Nanobody design against a Pseudomonas aeruginosa glycosyltransferase family 4 protein

The target is a glycosyltransferase family 4 protein from Pseudomonas aeruginosa: MSSSDLVRHVQVLKEQGVFVVIYAGAHGEPNALEGLVRSAGLLRERGASIRIILVGKGECKEQLKAIAAQDASGLVEFFDQQPKETIMAVLKLASAGYISLKSEPIFRFGVSPNKLWDYMLVGLPVIFACKAGNDPVSDYDCGVSADPDAPEDITAAIFRLLLLSEDERRTMGQRGRDAVLEHYTYESLALQVLNALADGRAA

Starting nanobody (numbered sequentially, not by an antibody scheme): EVQLVESGGGLVQAGESLRLSCAASGSIFSRYPVGWYRQPPGKQREGVAAIARDGATIYAESVKGRFAISKANAKNTVYLQMNSLRPEDTAVYYCKVATETAVYWGQGTQVTVSS

A model of the two together, with the target as the first chain:
């Protein structure tokens, strides 16, 4: 499916009232996507109208397709890597963004800030499936948190988002957007102060 | 097309109970999750409780322990048992079902809790 077809596809799903979870990024072992894929089947058993869209490349992609075919047939869709512009358009249409990191100690501090920032910046509620030392999603109340290795926990987290009204989800996503915008403003100001101190010392 | 009709609302005093019903025109609650929502005066609509196809339930924190959602699939009816009611529970209560193709809301039933 081409890039323009992906955006149109997600638009149709949104119009039908399907809850669209998007993940855009690497499909490797550290990304812990197996739990999300298995949760789709559990959500179907609960009768939820959901679609999981995975965009990207990685060594685990074929394994994830096999799990999806077995446990979540028709609920998980895989797309090749897409231009940033296309991803941002899809994120604006989706219902929630998924980010995860494997639960092992070596990974708990290593959440990619770019992916999380992209979700928050477009006002997308975040499913934060990481056992990181801090949880910005909980801190800003801009999503839900879950254990990436527990499909039942991921299922419950997504079902909590489904319980929310559309207005409540929009407000939740806006909190994430506000947090990112405030963060960039603070970082920019801090860099300006540091640069000013360095110049004064050199003078 | 699905019709959802809420009933059971009314005026009660704080601490009392009410039971709301949501009746569907079709056999829908055996296939899809159904949720109760409420809109307090001057506020946005908020989620209250939901029951999944398999009977799993979830509640908003503000009502956990006081409200219970249940269903009778044979009657195409979902219930919300509301105990220990508080003035802040005053709202119009709605049921909702989302299918693969459409979202359906009931017309709402008023619940007023006086102190």
């Amino acid at each position: 499916m081409s890039s323009s077809d992906l955006v149109r596809h997600v638009q149709v799903l949104k119009e039908q009232g399907v809850f669209v979870v998007i993940y855009a990024g690497a499909h490797g072992e550290p990304n812990a996507l197996e739990g999300l894929v298995r949760s789709a089947g559990l959500l179907r058993e609960r009768g939820a109208s959901i679609r999981i869209i995975l965009v990207g490349k990685g060594e685990c992609k074929e394994q994830l397709k096999a799990i999806a075919a077995q446990d979540a047939s028709g609920l998980v869709e895989f797309f090749d890597q897409q231009p940033k512009e296309t991803i941002m358009a899809v994120l604006k249409l989706a219902s929630a963004g998924y980010i995860s990191l494997k639960s092992e100690p070596i990974f708990r501090f290593g959440v990619s800030p770019n992916k999380l920032w992209d979700y928050m910046l477009v006002g997308l509620p975040v499913i934060f499936a990481c056992k990181a030392g801090n949880d910005p999603v909980s801190d800003y109340d801009c999503g839900v948190s879950a254990d990436p290795d527990a499909p039942e926990d991921i299922t419950a987290a997504i079902f909590r988002l489904l319980l929310l009204s559309e207005d409540e989800r929009r407000t939740m996503g806006q909190r994430g957007r506000d947090a990112v915008l405030e963060h960039y403003t603070y970082e920019s100001l801090a860099l300006q102060v540091l640069n000013a101190l360095a110049d004064g010392r050199a003078a | 097309e699905v019709q959802l009709v809420e009933s059971g609302g009314g005026l009660v005093q704080a601490g009392e109970s009410l039971r709301l019903s949501c009746a569907a025109s079709g056999s829908i609650f055996s296939r899809y999750p159904v949720g109760w929502y409420r809109q307090p005066p001057g506020k946005q609509r908020e989620g209250v409780a939901a029951i999944a196809r398999d009977g799993a339930t979830i509640y908003a924190e503000s009502v956990k322990g006081r409200f219970a959602i249940s269903k009778a699939n044979a009657k195409n009816t979902v219930y919300l048992q509301m105990n220990s009611l508080r003035p802040e529970d005053t709202a119009v209560y709605y049921c909702k079902v989302a299918t693969e193709t459409a979202v359906y809301w009931g017309q709402g039933t008023q619940v007023t809790v006086s102190s």

All structures and outcomes below are computed predictions, plausible but untested by experiment.

Round 1. Glu100, in the binder's CDR3, hydrogen bonds through its backbone to target Ser49. What does Glu100→Gly do?

Result: It is predicted to strengthen binding greatly, and the variant becomes the parent sequence. Gly100 keeps the bond to Ser49, although binder Thr99 loses its own. No new contact explains the gain; glycine may let the loop settle in a way that a side chain hinders.

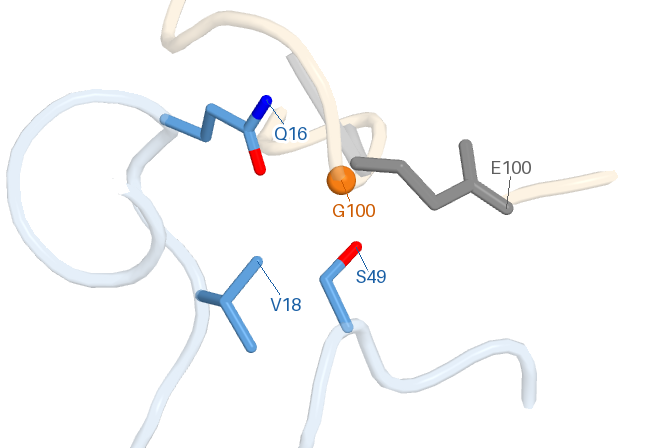
Glu100→Gly beside target Gln16, Val18 and Ser49, with the old side chain gray, the new residue orange and the target blue. Each close-up shows one of several predicted models, with close polar atoms joined by dashes; some don't hold up in repeat predictions, and the text doesn't count them.

Round 2. Ala56, in the binder's CDR2, only grazes target Arg46. How does Ala56→Asp fare?

Result: Binding is predicted to weaken sharply, and the parent sequence stays. The variant has no reliable bound pose, so contacts cannot explain the loss. Aspartate might seem a natural partner for arginine, but a poorly placed carboxylate can lose its water without gaining a salt bridge.

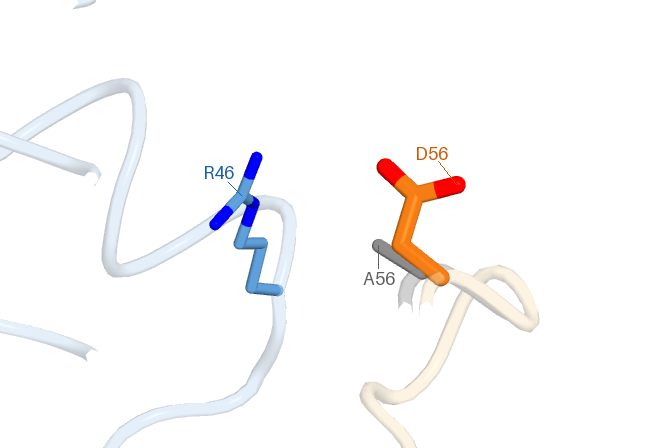
Ala56→Asp laid onto the parent's pose, beside target Arg46.

Round 3. Binder Pro33 in CDR1 rests against target Gly47, Ala48 and Phe159. Ile58 in CDR2 lies against target Phe159, Arg160 and Leu163, and Ala98 in CDR3 brushes target Gly17 and Ser49. What follows from Pro33→Thr, Ile58→Val and Ala98→Pro together?

Result: The trio is predicted to strengthen binding, and all three enter the parent sequence. Thr33 still meets Phe159 and adds two hydrogen bonds to the target backbone, from its hydroxyl to Arg46 and from its own backbone to Gly47. Val58 keeps the same partners, Pro98 makes only light contact, and binder Arg53 loses a bond to target Arg44. The new bonds plausibly help, but this round cannot apportion credit.

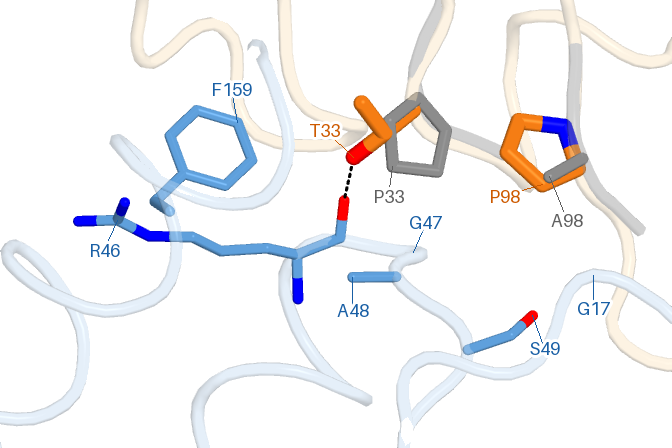
Pro33→Thr and Ala98→Pro with target Gly17, Arg46 to Ser49, and Phe159.

Round 4. Binder Tyr32 in CDR1 skims target Gly47, Thr33 bonds to target Arg46 and Gly47, and Gly100 bonds to target Ser49. What is the effect of Tyr32→Ser, Thr33→Ile and Gly100→Leu?

Result: These substitutions are predicted to weaken binding greatly and are dropped. No dependable complex emerges. Isoleucine lacks threonine's hydroxyl and leucine restores a side chain at position 100; either could matter, as could the loss of the tyrosine ring.

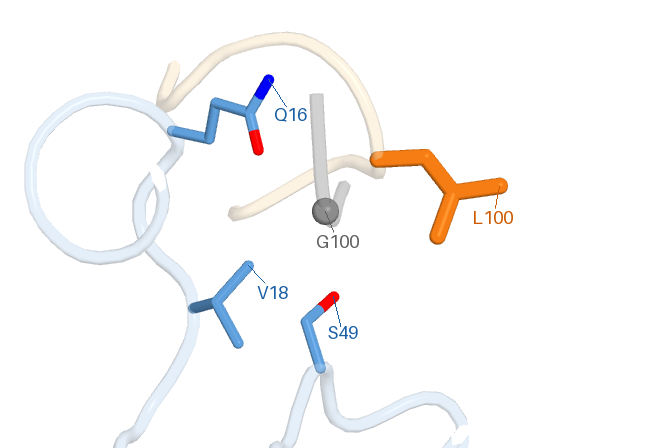
Gly100→Leu laid onto the parent's pose, with target Gln16, Val18 and Ser49.

Round 5. Binder Arg53 in CDR2 lies against target Glu45 and Arg46 and hydrogen bonds to the backbone of each. Tyr32 skims target Gly47, and Gly100 bonds to target Ser49. How do Tyr32→Trp, Arg53→Lys and Gly100→Arg affect the design?

Result: Binding is predicted to weaken, so none is kept. Trp32 spreads over target Gly47, Ala48 and Ser49, and binder Thr99 regains its bond to Ser49. However, Lys53 loses the bond to Glu45, and Arg100 trades its backbone bond for glancing contacts. The losses may outweigh the added packing, though no single substitution can be blamed.

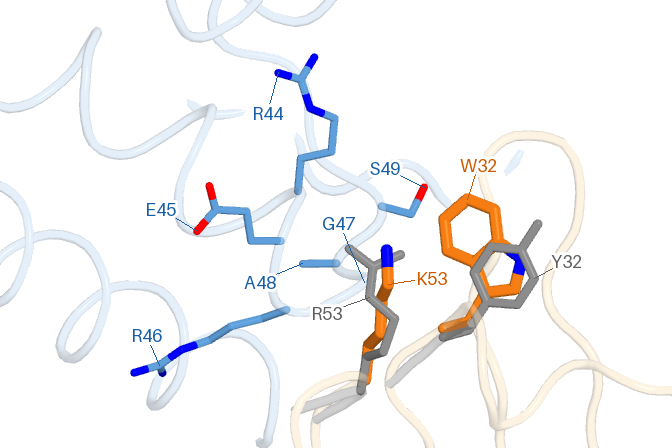
Arg53→Lys and Tyr32→Trp along target Arg44 to Ser49.

Round 6. Binder Asp54 in CDR2 just reaches target Arg46, Gly100 bonds to target Ser49, and Thr101 in CDR3 brushes target Gln16. What happens with Asp54→Trp, Gly100→Thr and Thr101→Ala?

Result: The combination is predicted to weaken binding severely, leaving the parent sequence unchanged. Without a trustworthy pose, the cause is uncertain. Tryptophan may be too bulky beside Arg46, or branched threonine may restrict CDR3.

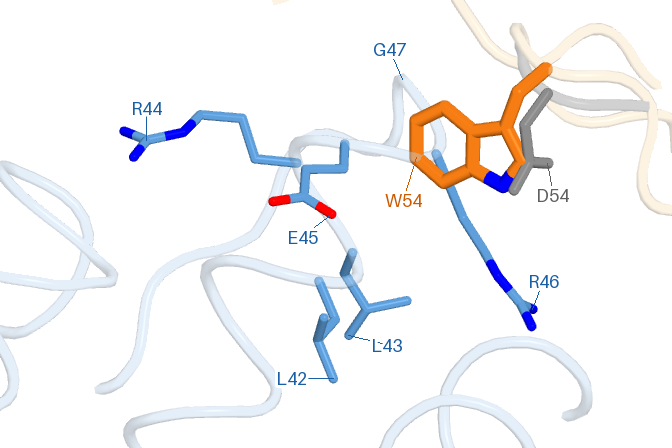
Asp54→Trp laid onto the parent's pose, along target Leu42 to Gly47.

Round 7. Binder Thr33 bonds to the backbone of target Arg46 and Gly47 and sits against target Phe159. What does Thr33→Gln do?

Result: It is predicted to weaken binding greatly, and threonine stays. Gln33 keeps the backbone bond to target Gly47 and contacts Ala48 and Phe159, but the bond to Arg46 disappears. Polarity alone seems insufficient: glutamine's amide probably sits too far out to replace a hydroxyl held close to the backbone.

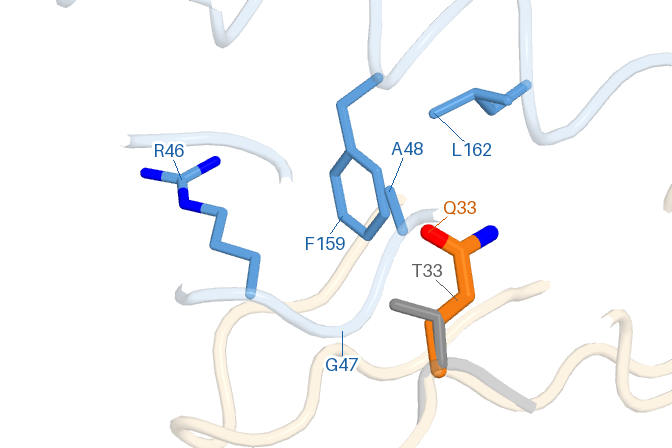
Thr33→Gln with target Arg46, Gly47, Ala48, Phe159 and Leu162.

Round 8. Binder Gly100 makes a backbone hydrogen bond to target Ser49. How does Gly100→Gln compare?

Result: Glutamine is predicted to weaken binding and is not retained. It loses that bond and only brushes target Gln16, Val18 and Ser49, while binder Thr99 bonds to Ser49 instead. The same exchange accompanies arginine in round 5, suggesting that these side chains shift the loop into a less favorable arrangement.

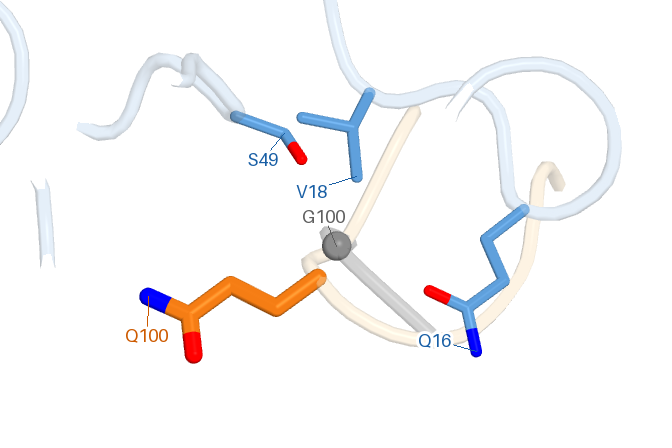
Gly100→Gln with target Gln16, Val18 and Ser49.

Round 9. Ala52, in the binder's CDR2, nestles against target Arg46 and Phe159. What comes of Ala52→Gly?

Result: Binding is predicted to strengthen, and Gly52 joins the parent sequence. Its own contacts become faint, but binder Asp54 and Ala56 now settle against target Arg46, with Asp54 forming a salt bridge. Removing a methyl group probably lets CDR2 close around the arginine, so the benefit appears at neighboring residues.

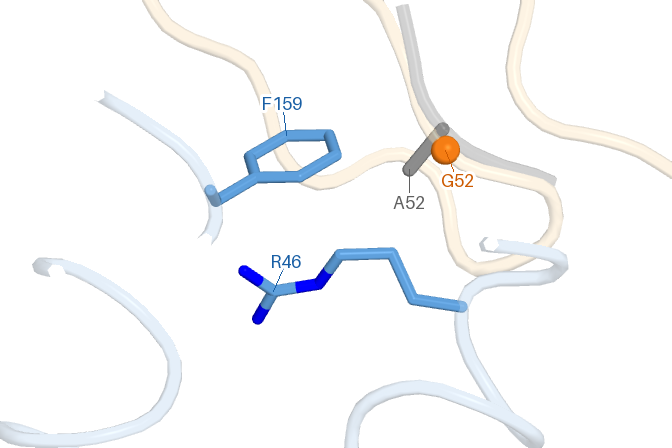
Ala52→Gly with target Arg46 and Phe159.

Round 10. Binder Arg53 contacts target Glu45 and Arg46 and bonds to both their backbones. What does Arg53→Lys do on its own?

Result: Predicted binding is essentially unchanged, and the parent sequence keeps arginine. Lys53 loses the hydrogen bond to Glu45 but preserves the backbone bond to Arg46 and lies along target Glu45 to Gly47. The lost bond thus seems dispensable with lysine, which makes the other two substitutions likelier causes of the decline in round 5.

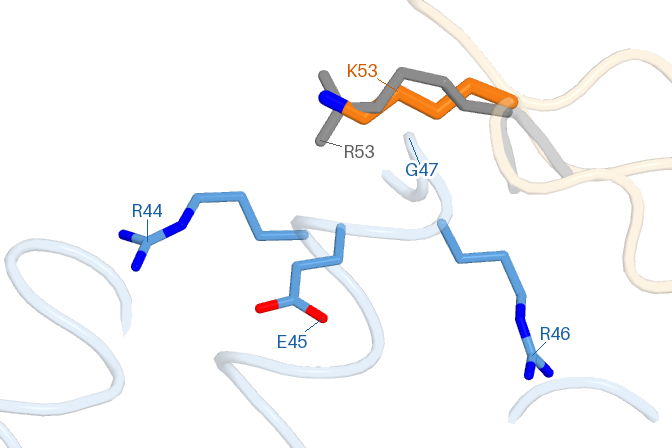
Arg53→Lys along target Arg44 to Gly47.

Round 11. Binder Arg53 bonds to target Glu45 and Arg46, Tyr59 in CDR2 grazes target Leu163, and Gly100 bonds to target Ser49. How do Arg53→Thr, Tyr59→Lys and Gly100→Tyr fare?

Result: Together they are predicted to weaken binding sharply and are discarded. The binder cannot be placed with confidence. A large ring at position 100 would fit the earlier pattern, but shortening residue 53 or adding charge at 59 may also contribute.

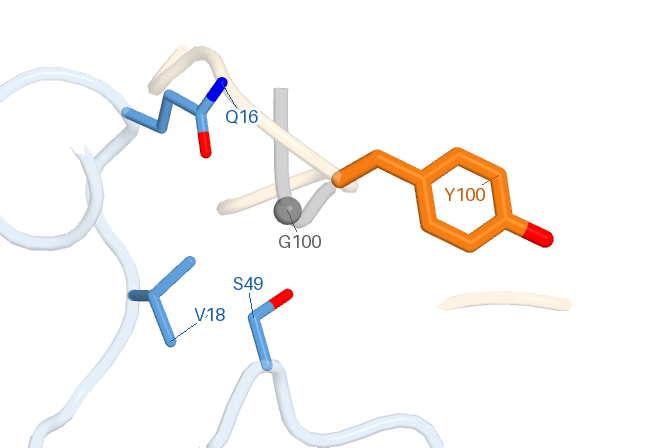
Gly100→Tyr laid onto the parent's pose, with target Gln16, Val18 and Ser49.

Round 12. Binder Gly52 lightly touches target Arg46 and Phe159, Arg53 bonds to target Glu45 and Arg46, and Ala102 in CDR3 skims target Gln16. What follows from Gly52→Trp, Arg53→His and Ala102→Tyr?

Result: Binding is predicted to weaken greatly, and the parent sequence stands. There is no reliable pose to inspect. Tryptophan may crowd a spot where even alanine is less favorable than glycine, although its effect is not isolated.

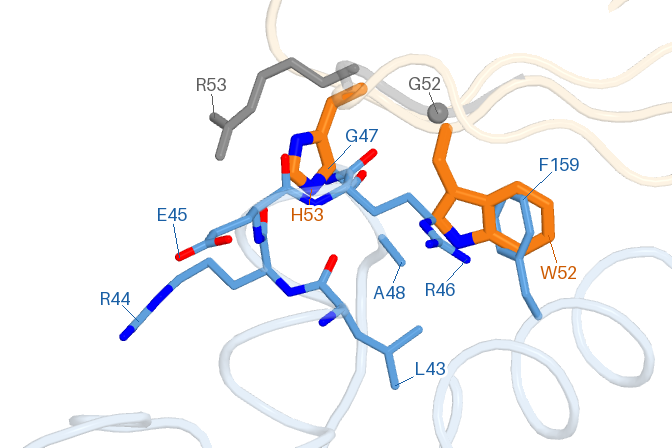
Gly52→Trp and Arg53→His laid onto the parent's pose, with target Leu43 to Ala48 and Phe159.

Round 13. Binder Gly52 makes only faint contact with target Arg46 and Phe159. What is the effect of Gly52→Asn?

Result: Asparagine is predicted to weaken binding severely, so glycine remains. No convincing complex forms in the prediction. Taken with round 9, this suggests that a side chain here obstructs the approach of CDR2 to Arg46.

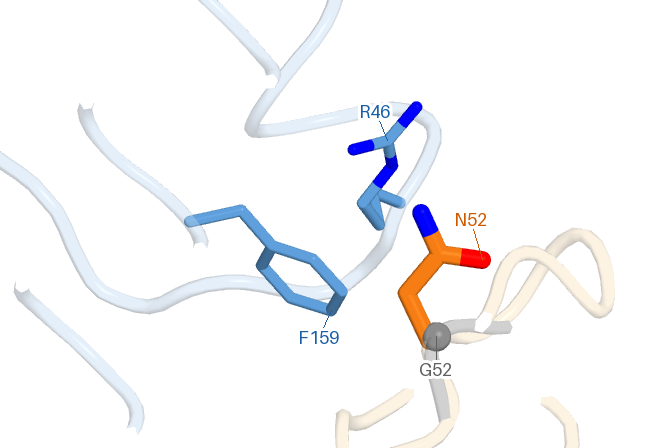
Gly52→Asn laid onto the parent's pose, with target Arg46 and Phe159.

Round 14. Binder Ala50 in CDR2 brushes target Phe159 and Leu163, while Pro98 and Gly100 both now make backbone bonds to target Ser49. What happens with Ala50→Lys, Pro98→Met and Gly100→Asn?

Result: The set is predicted to weaken binding greatly and is left behind. The pose is too uncertain to show why. Lysine would bring charge near a hydrophobic patch, and replacing both proline and glycine could reshape CDR3.

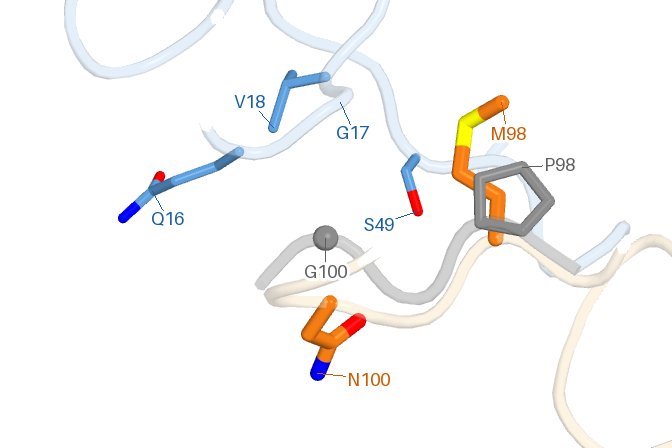
Gly100→Asn and Pro98→Met laid onto the parent's pose, with target Gln16 to Val18 and Ser49.

Round 15. Binder Thr33 bonds to target Arg46 and Gly47 and leans on target Phe159. What does the reversion Thr33→Pro do?

Result: Binding is predicted to weaken sharply, and Thr33 is kept. Pro33 rests against target Gly47, Ala48 and Phe159, and binder Arg53 gains contact with that glycine, but both of threonine's hydrogen bonds vanish. Proline has neither a hydroxyl nor a backbone NH, which probably explains the loss and supports a role for Thr33 in round 3.

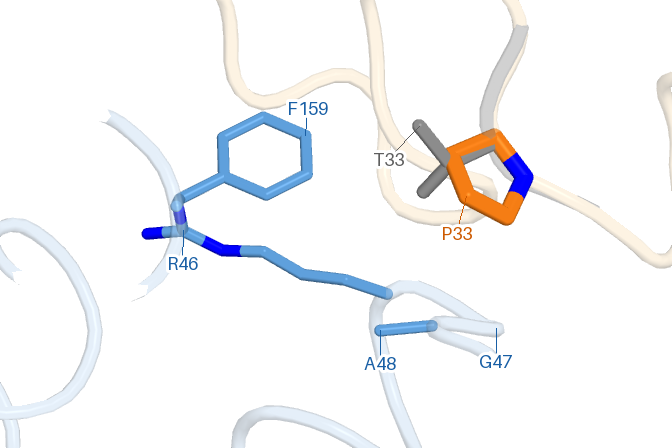
Thr33→Pro with target Arg46, Gly47, Ala48 and Phe159.

Round 16. Binder Asp54 lies against target Arg46 and forms a salt bridge with it. How does Asp54→Glu fare?

Result: Although it conserves the charge, this substitution is predicted to weaken binding greatly and is not adopted. It yields no dependable pose. The extra methylene may carry the carboxylate past the spot where it can pair with Arg46.

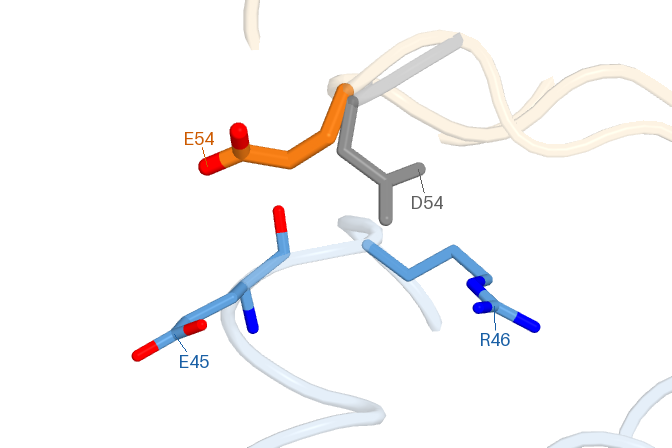
Asp54→Glu laid onto the parent's pose, with target Glu45 and Arg46.

Round 17. Starting from the same salt bridge between binder Asp54 and target Arg46, what does Asp54→Ala do?

Result: Alanine is also predicted to weaken binding severely, and aspartate stays. Again the binder has no reliable placement. Alanine cannot form a salt bridge, and together with round 16 this suggests that both charge and reach matter.

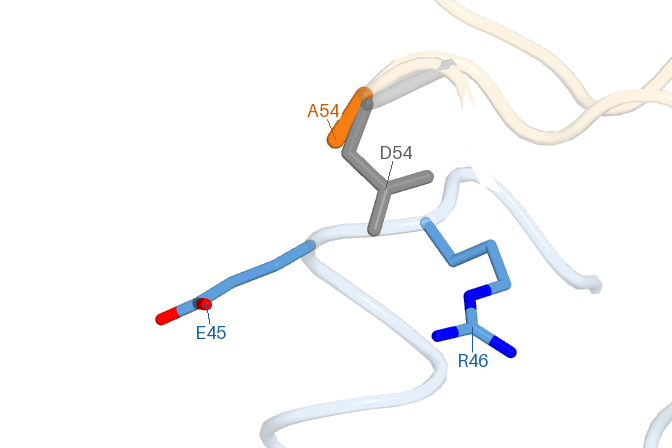
Asp54→Ala laid onto the parent's pose, with target Glu45 and Arg46.

Round 18. Binder Thr33 bonds to target Arg46 and Gly47, Pro98 bonds to target Ser49, and Val103 in CDR3 grazes target Gln16 and Gly17. What comes of Thr33→Ile, Pro98→Gln and Val103→Tyr?

Result: They are predicted to weaken binding greatly, and none is carried forward. Ile33 contacts target Arg46 to Ala48 and Phe159 but makes neither hydrogen bond. Gln98 bonds to the backbone of target Gly17 instead of Ser49, Tyr103 finds no lasting contact, and binder Ala50 settles against Phe159. The missing bonds at position 33 are a likely cause, given rounds 7 and 15, though the other substitutions may contribute.

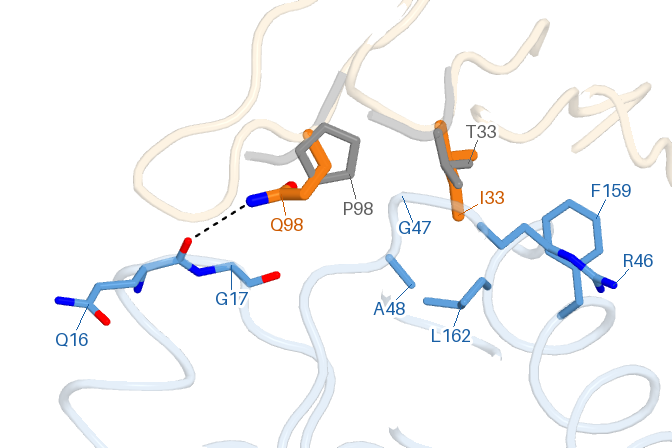
Thr33→Ile and Pro98→Gln with target Gln16, Gly17, Arg46 to Ala48, Phe159 and Leu162.

The best design is the parent sequence from round 9, which is predicted to bind far more strongly than the starting nanobody. It carries Pro33→Thr, Ala52→Gly, Ile58→Val, Ala98→Pro and Glu100→Gly.

Final sequence: EVQLVESGGGLVQAGESLRLSCAASGSIFSRYTVGWYRQPPGKQREGVAAIGRDGATVYAESVKGRFAISKANAKNTVYLQMNSLRPEDTAVYYCKVPTGTAVYWGQGTQVTVSS

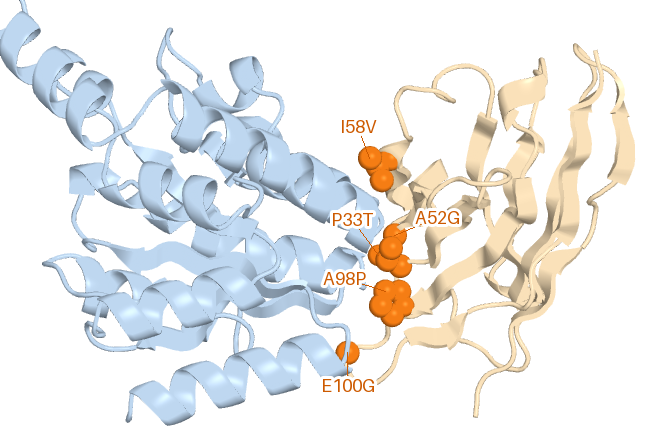
The final complex, with the target pale blue, the binder pale orange and side chains that differ from the start as orange spheres.

The predictions favor a binder that fits closely along target Glu45 to Ser49 and hydrogen bonds to that stretch's backbone. On the binder, this means threonine at 33 for its short reach and hydroxyl, glycine at 52 to leave room, and aspartate at 54 to pair with target Arg46, with a small alanine nearby at 56. Position 53 accepts either arginine or lysine. In CDR3, Pro98 and Gly100 hold target Ser49 through their backbones, and glycine is the preferred residue at 100.

The modelled interface also places hydrophobic binder Val58 against target Phe159, Arg160 and Leu163. Binder framework residues Tyr37 and Gln44 to Gly47 meet the target between Leu163 and Glu168. These framework positions are untested, and the separate contributions of Val58 and Pro98 remain unknown.

The predictions disfavor adding side chains at 52 or 100, giving up the hydrogen bonds at 33, lengthening or removing the acid at 54, and putting aspartate at 56. At this site, small residues and precisely placed polar groups appear to count for more than added bulk.